Editing a nanobody against small ribosomal subunit protein bS6

The target is small ribosomal subunit protein bS6 from Alphaproteobacteria.

Target sequence: MPLYEHVLIARQDLSNAQAESLVEHFGTVLSDNGGTLVDSEYWGVKTMAYKIKKNRKGHYAMMRTDAPAPAVQEMERLMRLHDDVMRVMTIKVDAHEDGPSVQMQKRDERRERR

Starting nanobody, numbered sequentially along the chain: QVQLVETGGGLVQPGGSLRLSCTASGFFFQYSSMNWVRQAPGKGLEWLSGITGDGRYIYYADSVKGRFTISRDNAKNTLYLQMNSLQPDDTAVYFCAKRRGFRFRNPGELEDLAYWGQGTQVTVSS

Predicted starting complex, target first:
């Protein structure tokens, strides 16, 4: 099946745990439609390039998926309708990387310098 | 802040029943799978049961299958464990727990459980 990476941006006023719960929800949506959520990462609150719905920041999460296109399309449709989701971005990839993304490496480096 | 609060523990005679509750806040309860885990005196953690956010999939450890029933009420943000046919070796502190994100969704895996309540004591003794 095709492989995808998704970045979900959730509104700023959610807690970290609420943002994590959204990822779990959409993973379930994908599974219900014949896909698989292979892995996910929570990247934290990040500043956006411009405001969306009066928000300058949002919760960023990444999902690695293995799914037929109709399953991804249904998940994306529901993400775009969800009041707490500001943006979703999807790219098709040839392979999923093993282990943490560069975004997780940058997040871990910031915590260590504290 | 994630908060999980267990209630309903107590002292019960062998063969008796108890119903534990766990009230949840600080996250979207209805989207999140939930788990029960216990720790007997002097022993490690034992995963008991899990339930998906919408309640469609339910899993049990062999040690409690047929005696314990997990359920949830998403309108009340509450997780339940009905425990029947209790025996002295069920004596333990019982915790509700939530996984961090959606990573390694294997039922029974303890490592991904990141949010825990303080626990409720269940004592089964004559």
């Amino acid at each position: 099946m095709p492989l995808y990476e998704h970045v979900l941006i959730a509104r700023q006023d959610l807690s970290n745990a609420q943002a994590e719960s959204l990822v779990e929800h959409f993973g379930t949506v994908l599974s219900d439609n014949g896909g698989t959520l292979v892995d996910s990462e929570y990247w934290g609150v990040k500043t956006m390039a411009y405001k969306i719905k009066k928000n300058r920041k949002g919760h960023y999460a990444m999902m690695r998926t293995d799914a037929p296109a109709p399953a991804v399309q249904e998940m994306e449709r529901l993400m775009r309708l969800h009041d707490d989701v500001m943006r979703v971005m999807t790219i098709k990839v040839d392979a999923h990387e093993d282990g943490p993304s560069v975004q997780m490496q940058k997040r871990d480096e910031r915590r260590e310098r504290r | 802040q994630v908060q999980l609060v267990e209630t309903g523990g107590g002292l019960v005679q062998p063969g008796g029943s108890l119903r534990l509750s766990c009230t949840a806040s600080g996250f979207f309860f209805q989207y999140s799978s939930m788990n029960w885990v216990r720790q007997a005196p002097g022993k490690g953690l034992e995963w008991l049961s899990g339930i998906t956010g919408d309640g469609r999939y339910i899993y049990y450890a062999d040690s409690v299958k047929g005696r314990f029933t997990i359920s949830r009420d998403n309108a009340k943000n509450t997780l339940y464990l009905q425990m029947n046919s209790l025996q002295p070796d069920d004596t333990a502190v019982y915790f509700c727990a939530k996984r961090r994100g959606f990573r390694f969704r294997n039922p029974g895996e303890l490592e991904d459980l990141a949010y825990w309540g303080q626990g409720t004591q269940v004592t089964v003794s004559s």

Every structure and binding outcome here is a computed prediction, not a measurement.

1. Q: In the nanobody's CDR3 loop, P107 makes no lasting contact with the target. What does P107→A do?

A: Predicted affinity increases, and this variant becomes the current lead. A107 makes no lasting contact either, but others rearrange. Binder S32 gains a hydrogen bond and K98 a salt bridge, both to target E24. Binder F102 leaves target E24, L37 and S40 and settles against E20. Proline restricts the backbone, so its removal may let the loop sit differently.

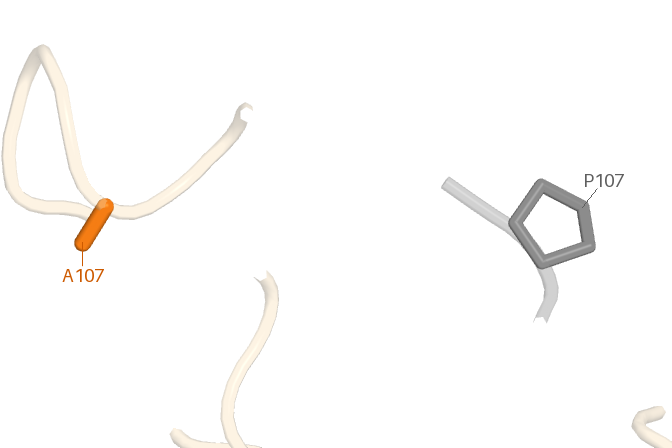
P107→A, with the old binder laid onto the new pose, the old side chain gray and the new one orange; target residues, otherwise blue, are too distant to be drawn. Throughout, dashed lines are the polar contacts of just the one model drawn; a bond that most other predictions lack is treated as absent in the text.

2. Q: In CDR1, S33 hydrogen-bonds through its backbone to target E24, while T52 in CDR2 has no steady partner. How does S33→H/T52→R fare?

A: It ranks higher, and both edits are carried forward. H33 keeps the backbone bond. R52 lies against target T28 and forms a salt bridge with D32. The likely benefit is a long, positive side chain reaching an acidic helix residue that threonine cannot, though this variant alone does not separate the edits.

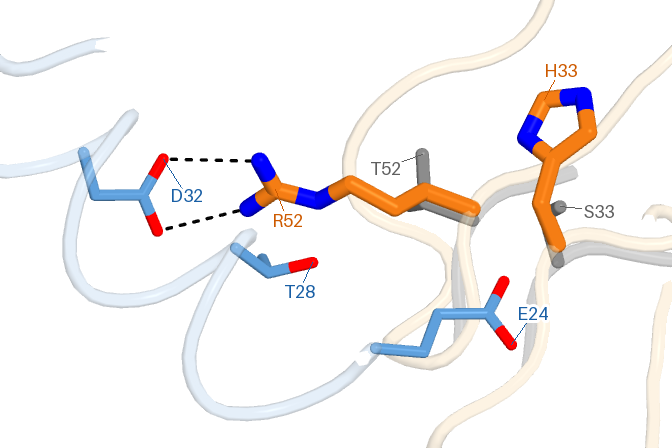
S33→H/T52→R with target E24, T28 and D32.

3. Q: In CDR3, F102 now rests against target E20, V23, S40, E41 and Y42, and N106 has no stable contact. What follows from F102→V/N106→D?

A: The variant is a better predicted binder and takes over as the current lead. V102 touches the same residues, and D106 remains without a partner. Binder R100 gains a salt bridge to target E20, while binder Y115 loses its bond to E20 and R56 its bridge to target D32. Compact valine may fit better where the target's helix meets its strand, but a contribution from D106 cannot be excluded.

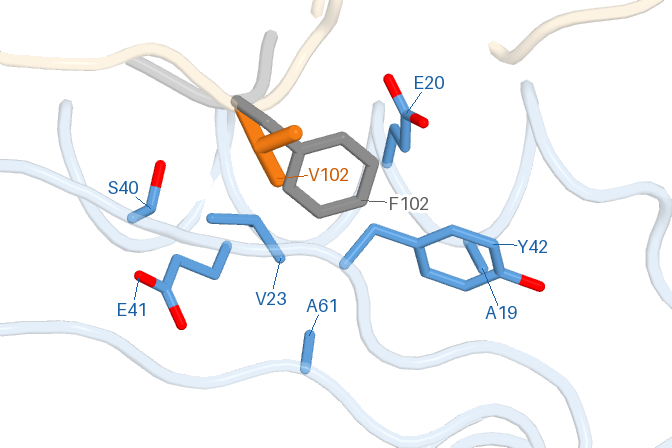
F102→V with target A19, E20, V23, S40, E41, Y42 and A61.

4. Q: Binder V102 occupies that patch around target V23 and Y42. What happens with V102→N, similar in size but polar?

A: Predicted affinity falls sharply, so valine stays. N102 makes a backbone hydrogen bond to target S40 but loses the packing. Binder G101 loses its bond to target E20, and binder R103 its backbone pairing with S40. A new salt bridge from binder R99 to target E24 does not compensate. Nonpolar packing here probably holds the neighbouring backbone in place.

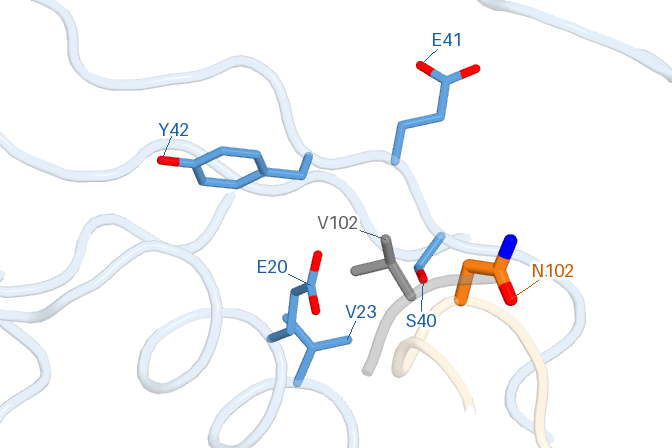
V102→N with target E20, V23, S40, E41 and Y42.

5. Q: In CDR1, the backbone of G26 bonds to target S15. Binder Y31 lies on target S21, L22 and H25 and hydrogen-bonds to H82. Where does G26→H/Y31→H rank?

A: It ranks lower than the current lead and is set aside. H26 only grazes target S15, A17 and Q18. H31 keeps S21 and H25, bonding to the latter, but loses L22 and H82. Binder R56 regains its bridge to target D32. The missing S15 bond, histidine's shorter reach at position 31, or both could explain the decline.

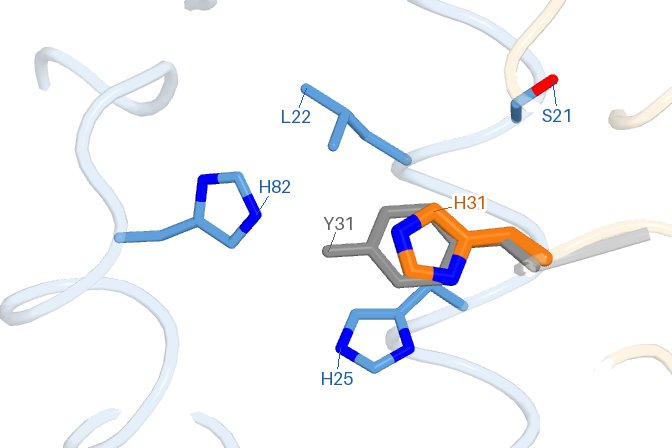
Y31→H with target S21, L22, H25 and H82.

6. Q: In CDR3, G101 bonds through its backbone to target E20. Binder R105 lies against target V38 and D98, forms a salt bridge with D39 and bonds to the E97 backbone, close to the like-charged R64. What comes of G101→N/R105→D?

A: The modelled interaction gets much weaker. The pose shifts, N101 merely brushes target S40, D105 holds no steady contact, and binder R103 loses a backbone bond to S40. Aspartate is probably repelled by target D39 and D98, and asparagine may disturb a turn that glycine allows. Either could drive the loss.

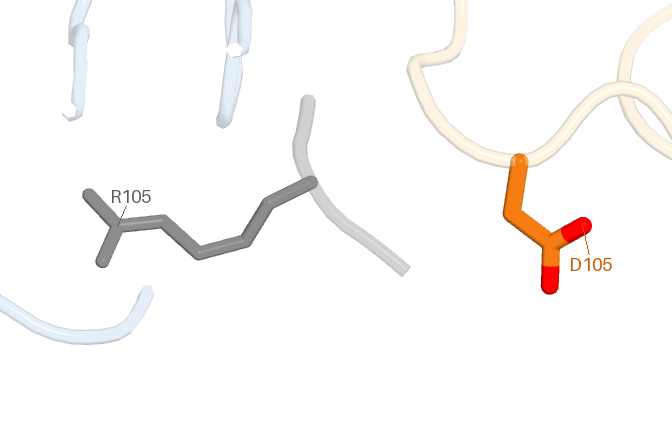
R105→D, with the old binder laid onto the new pose and no target residue near enough to draw.

7. Q: In CDR1, F28 nestles against target L14, Q18, S21 and L22, with a backbone bond to S21. In CDR3, F104 rests on target P100. What is the effect of F28→H/F104→G?

A: This is a far poorer predicted binder. It cannot be placed reliably on the target, so there are no new contacts to read. Giving up hydrophobic rings in both loops plausibly removes too much packing, although the share of each edit is unknown.

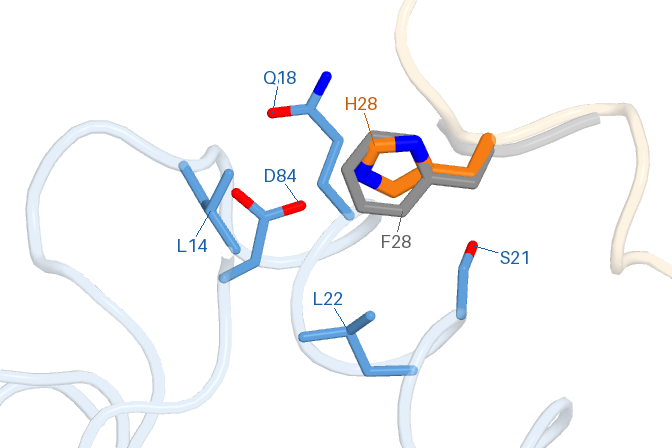
F28→H, laid onto the earlier design's pose, with target L14, Q18, S21, L22 and D84.

8. Q: Binder G26 reaches target S15 through a backbone hydrogen bond. What does adding a methyl group, G26→A, do?

A: Predicted affinity is essentially unchanged, and the current lead keeps glycine. A26 makes the same bond. Binder R56 picks up target D32 and binder R103 bonds to the backbone of target L37, with no clear benefit. The S15 contact needs no side chain, which probably explains why a small one is tolerated.

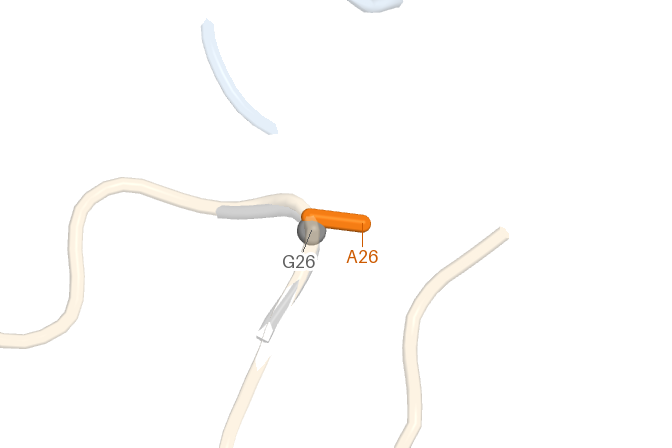
G26→A, with no target residue near enough to draw.

9. Q: Binder H33 bonds to target E24 through its backbone. What happens when H33→S restores the starting residue?

A: The variant ranks about level, so H33 stays. S33 keeps the backbone bond and adds a side-chain bond to E24, and binder R56 again bridges to target D32. Since histidine appears dispensable, the gain in variant 2 most likely comes from T52→R.

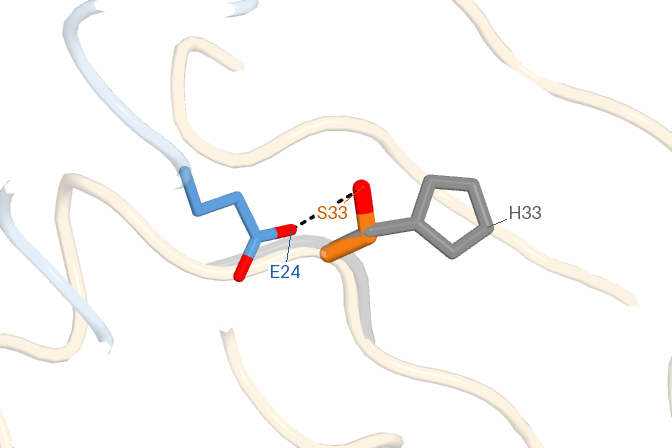
H33→S with target E24.

10. Q: Binder Y31 touches target S21, L22, H25 and H82, and binder V102 sits on the patch around target V23 and Y42. How does Y31→K/V102→Y compare with the current lead?

A: Predicted affinity decreases steeply, and no dependable pose emerges. Lysine lacks the flat ring that lies along the target helix, and tyrosine may be too bulky at position 102. Both explanations are inferences from the current lead's structure.

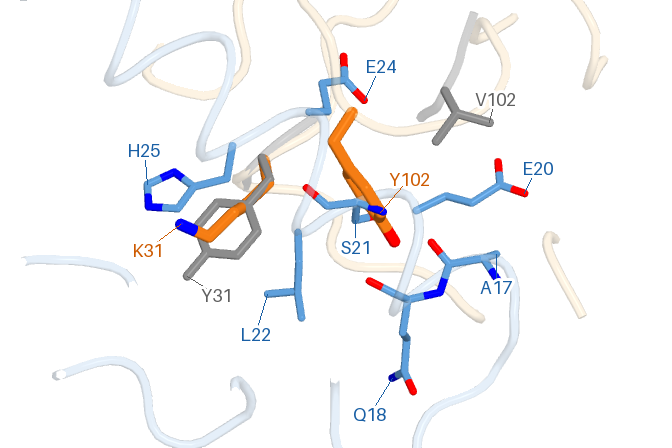
Y31→K/V102→Y, laid onto the earlier design's pose, with target A17, Q18, E20, S21, L22, E24 and H25.

11. Q: Take binder Y31 again, lying on the target helix and bonded to H82, along with G101, whose backbone bonds to target E20. What does Y31→R/G101→A bring?

A: It ranks far lower, with no trustworthy placement on the target. Charged, flexible arginine may be a poor substitute for a ring beside target L22. Even a methyl group at position 101 could also crowd the loop's approach to E20, but the two effects cannot be told apart.

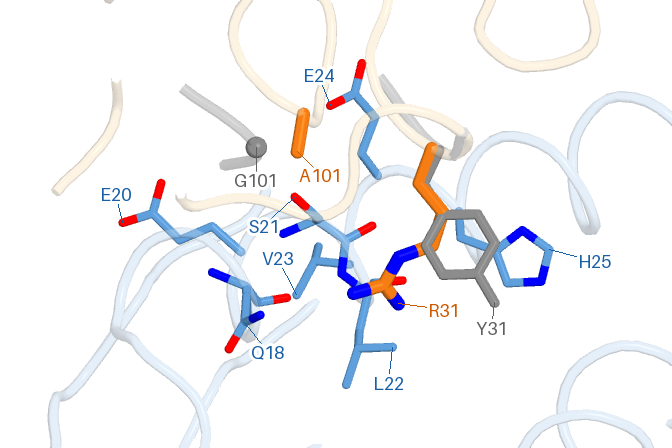
Y31→R/G101→A, laid onto the earlier design's pose, with target Q18, E20, S21, L22, V23, E24 and H25.

12. Q: Binder F28 covers target L14, Q18, S21 and L22, while binder R105 engages target V38, D39, E97 and D98. What is expected of F28→A/R105→H?

A: Predicted affinity falls a long way, and the binding pose is left uncertain. Alanine is presumably too small to cover the leucines. Histidine, shorter than arginine and mostly uncharged, is unlikely to sustain the D39 salt bridge. Either loss might be enough.

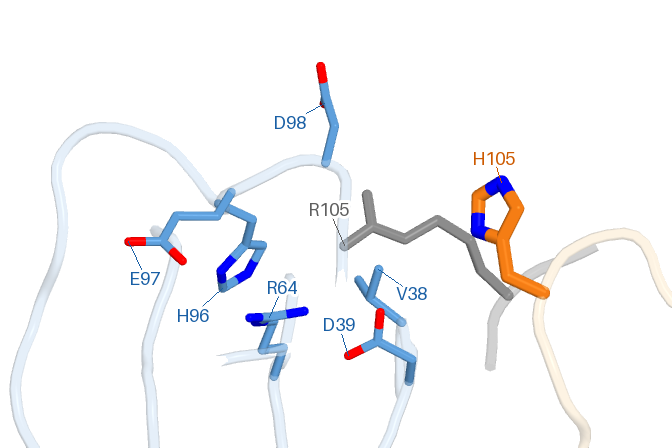
R105→H, laid onto the earlier design's pose, with target V38, D39, R64, H96, E97 and D98.

13. Q: With binder F28 on the patch around target L14 and L22, and binder F104 on target P100, how does F28→W/F104→N turn out?

A: The modelled interaction gets weaker. W28 retains the packing and extends to target D84, but its backbone bond to S21 is gone. N104 leaves P100 and only skims target D39. The larger ring may displace the CDR1 backbone, or the lost P100 contact may be the cost. The decline is milder than in the earlier F28 variants, which would fit a preference for a large hydrophobic ring.

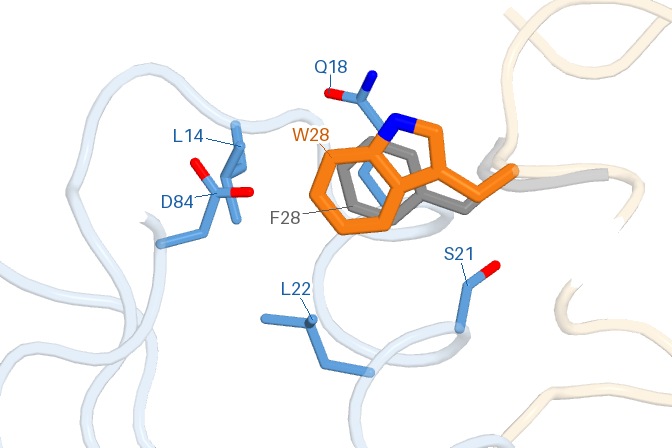
F28→W with target L14, Q18, S21, L22 and D84.

14. Q: Binder F28 contacts the target's L14 and L22 patch, and binder V102 its V23 and Y42 patch. Where does F28→H/V102→F land?

A: It is a much poorer predicted binder. H28 keeps target Q18 and S21 and hydrogen-bonds to D84, but loses both leucines. F102 misses target V23. Binder R100 loses its bridge to target E20, while binder S32 and K98 gain contacts with target E24. The new polar contacts apparently cannot replace the hydrophobic packing and the lost bridge.

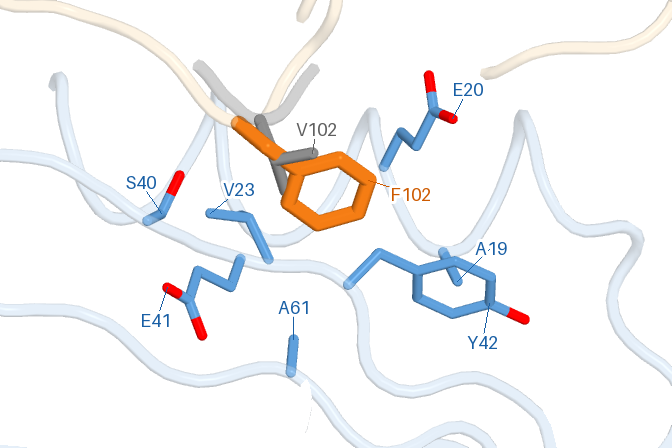
V102→F with target A19, E20, V23, S40, E41, Y42 and A61.

15. Q: Binder R52 lies on target T28 and pairs with D32, and binder V102 touches target E20, V23, S40, E41 and Y42. What results from R52→L/V102→F?

A: Predicted affinity decreases greatly. L52 has no lasting contact, whereas F102 keeps all of valine's partners. Binder R56 takes up target D32, binder S32 and K98 engage target E24, and binder R100 again loses E20. Removing R52 probably matters, but both variants that restore F102 lose the R100 bridge, so the ring may also reseat CDR3 unfavorably.

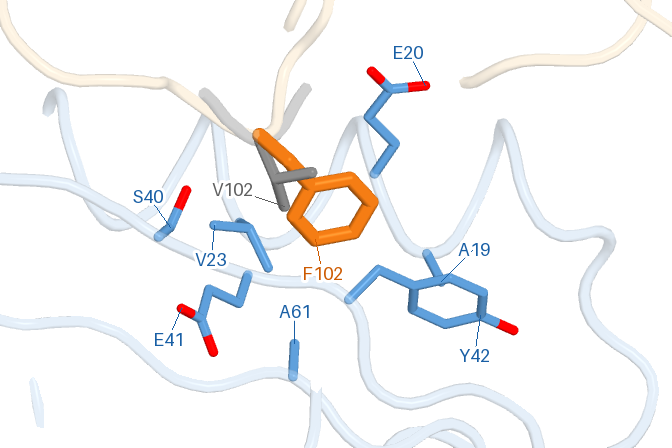
V102→F amid target A19, E20, V23, S40, E41, Y42 and A61.

16. Q: Within CDR1, F28 sits against target L14, Q18, S21 and L22, while S32 only lightly meets S21 and E24. What about F28→N/S32→H?

A: The variant ranks far below the current lead, and no convincing complex is predicted. Small, polar asparagine probably leaves the leucines uncovered. Histidine may also be too large for the space serine occupies beside the helix.

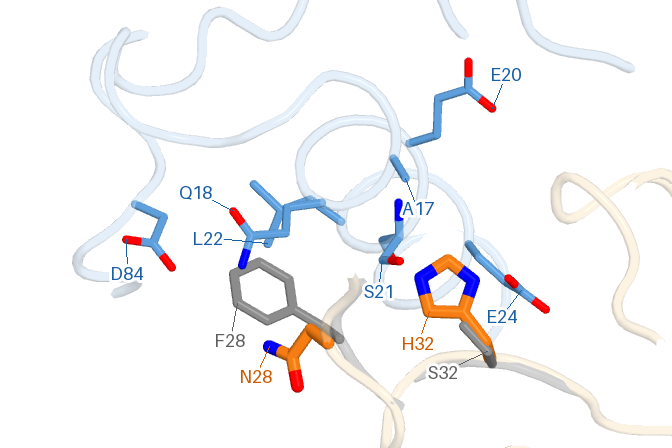
F28→N/S32→H, laid onto the earlier design's pose, with target A17, Q18, E20, S21, L22, E24 and D84.

17. Q: Binder Y31 contacts target S21, L22, H25 and H82, and the backbone of R103 in CDR3 hydrogen-bonds with target S40. What does Y31→H/R103→Y do?

A: The modelled interaction becomes far weaker. H31 keeps only S21 and H25, and Y103 makes no stable contact. Backbone bonds can depend on the side chain: tyrosine may pull the loop off the target strand, and it removes a positive charge near an acidic surface. That probably adds to any cost of losing L22 and H82.

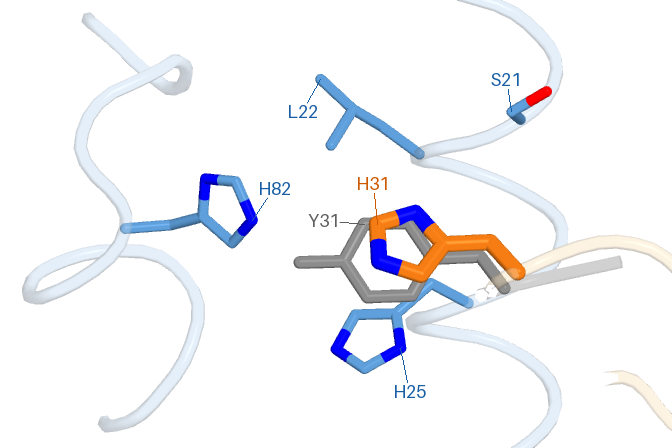
Y31→H with target S21, L22, H25 and H82.

The best design overall is variant 3, which carries S33→H/T52→R/F102→V/N106→D/P107→A and ranks far higher than the starting nanobody.

Final sequence: QVQLVETGGGLVQPGGSLRLSCTASGFFFQYSHMNWVRQAPGKGLEWLSGIRGDGRYIYYADSVKGRFTISRDNAKNTLYLQMNSLQPDDTAVYFCAKRRGVRFRDAGELEDLAYWGQGTQVTVSS

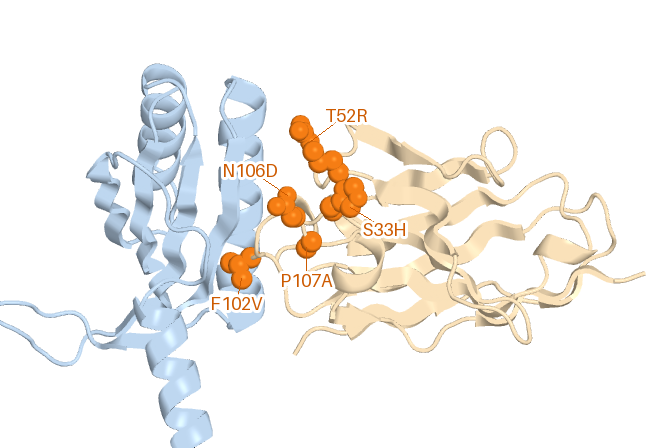
The whole final complex, with the target pale blue, the binder pale orange and the side chains that differ from the start as orange spheres.

What does this target want from a binder? In CDR1, the predictions favor aromatic rings along the target helix: F28 over target L14 and L22, and Y31 reaching L22, H25 and H82. In CDR2, they favor a long, positive side chain at position 52, facing target D32. Binder position 26 accepts glycine or alanine, and position 33 histidine or serine, probably because their backbones make the contacts.

In CDR3, the predictions favor compact, nonpolar V102 against target V23 and Y42, flanked by G101 and R103, whose backbones bond to target E20 and S40. Binder R100 and R105 supply positive charge for target E20 and D39, binder F104 covers target P100, and alanine is preferred to proline at binder position 107.

The clearest thing to avoid is polar asparagine at position 102. The predictions also disfavor large rings there, small or polar residues at 28, replacing Y31 or F104, enlarging G101, and removing the arginines at 52, 103 or 105. Those warnings come from paired edits, so each is less certain on its own.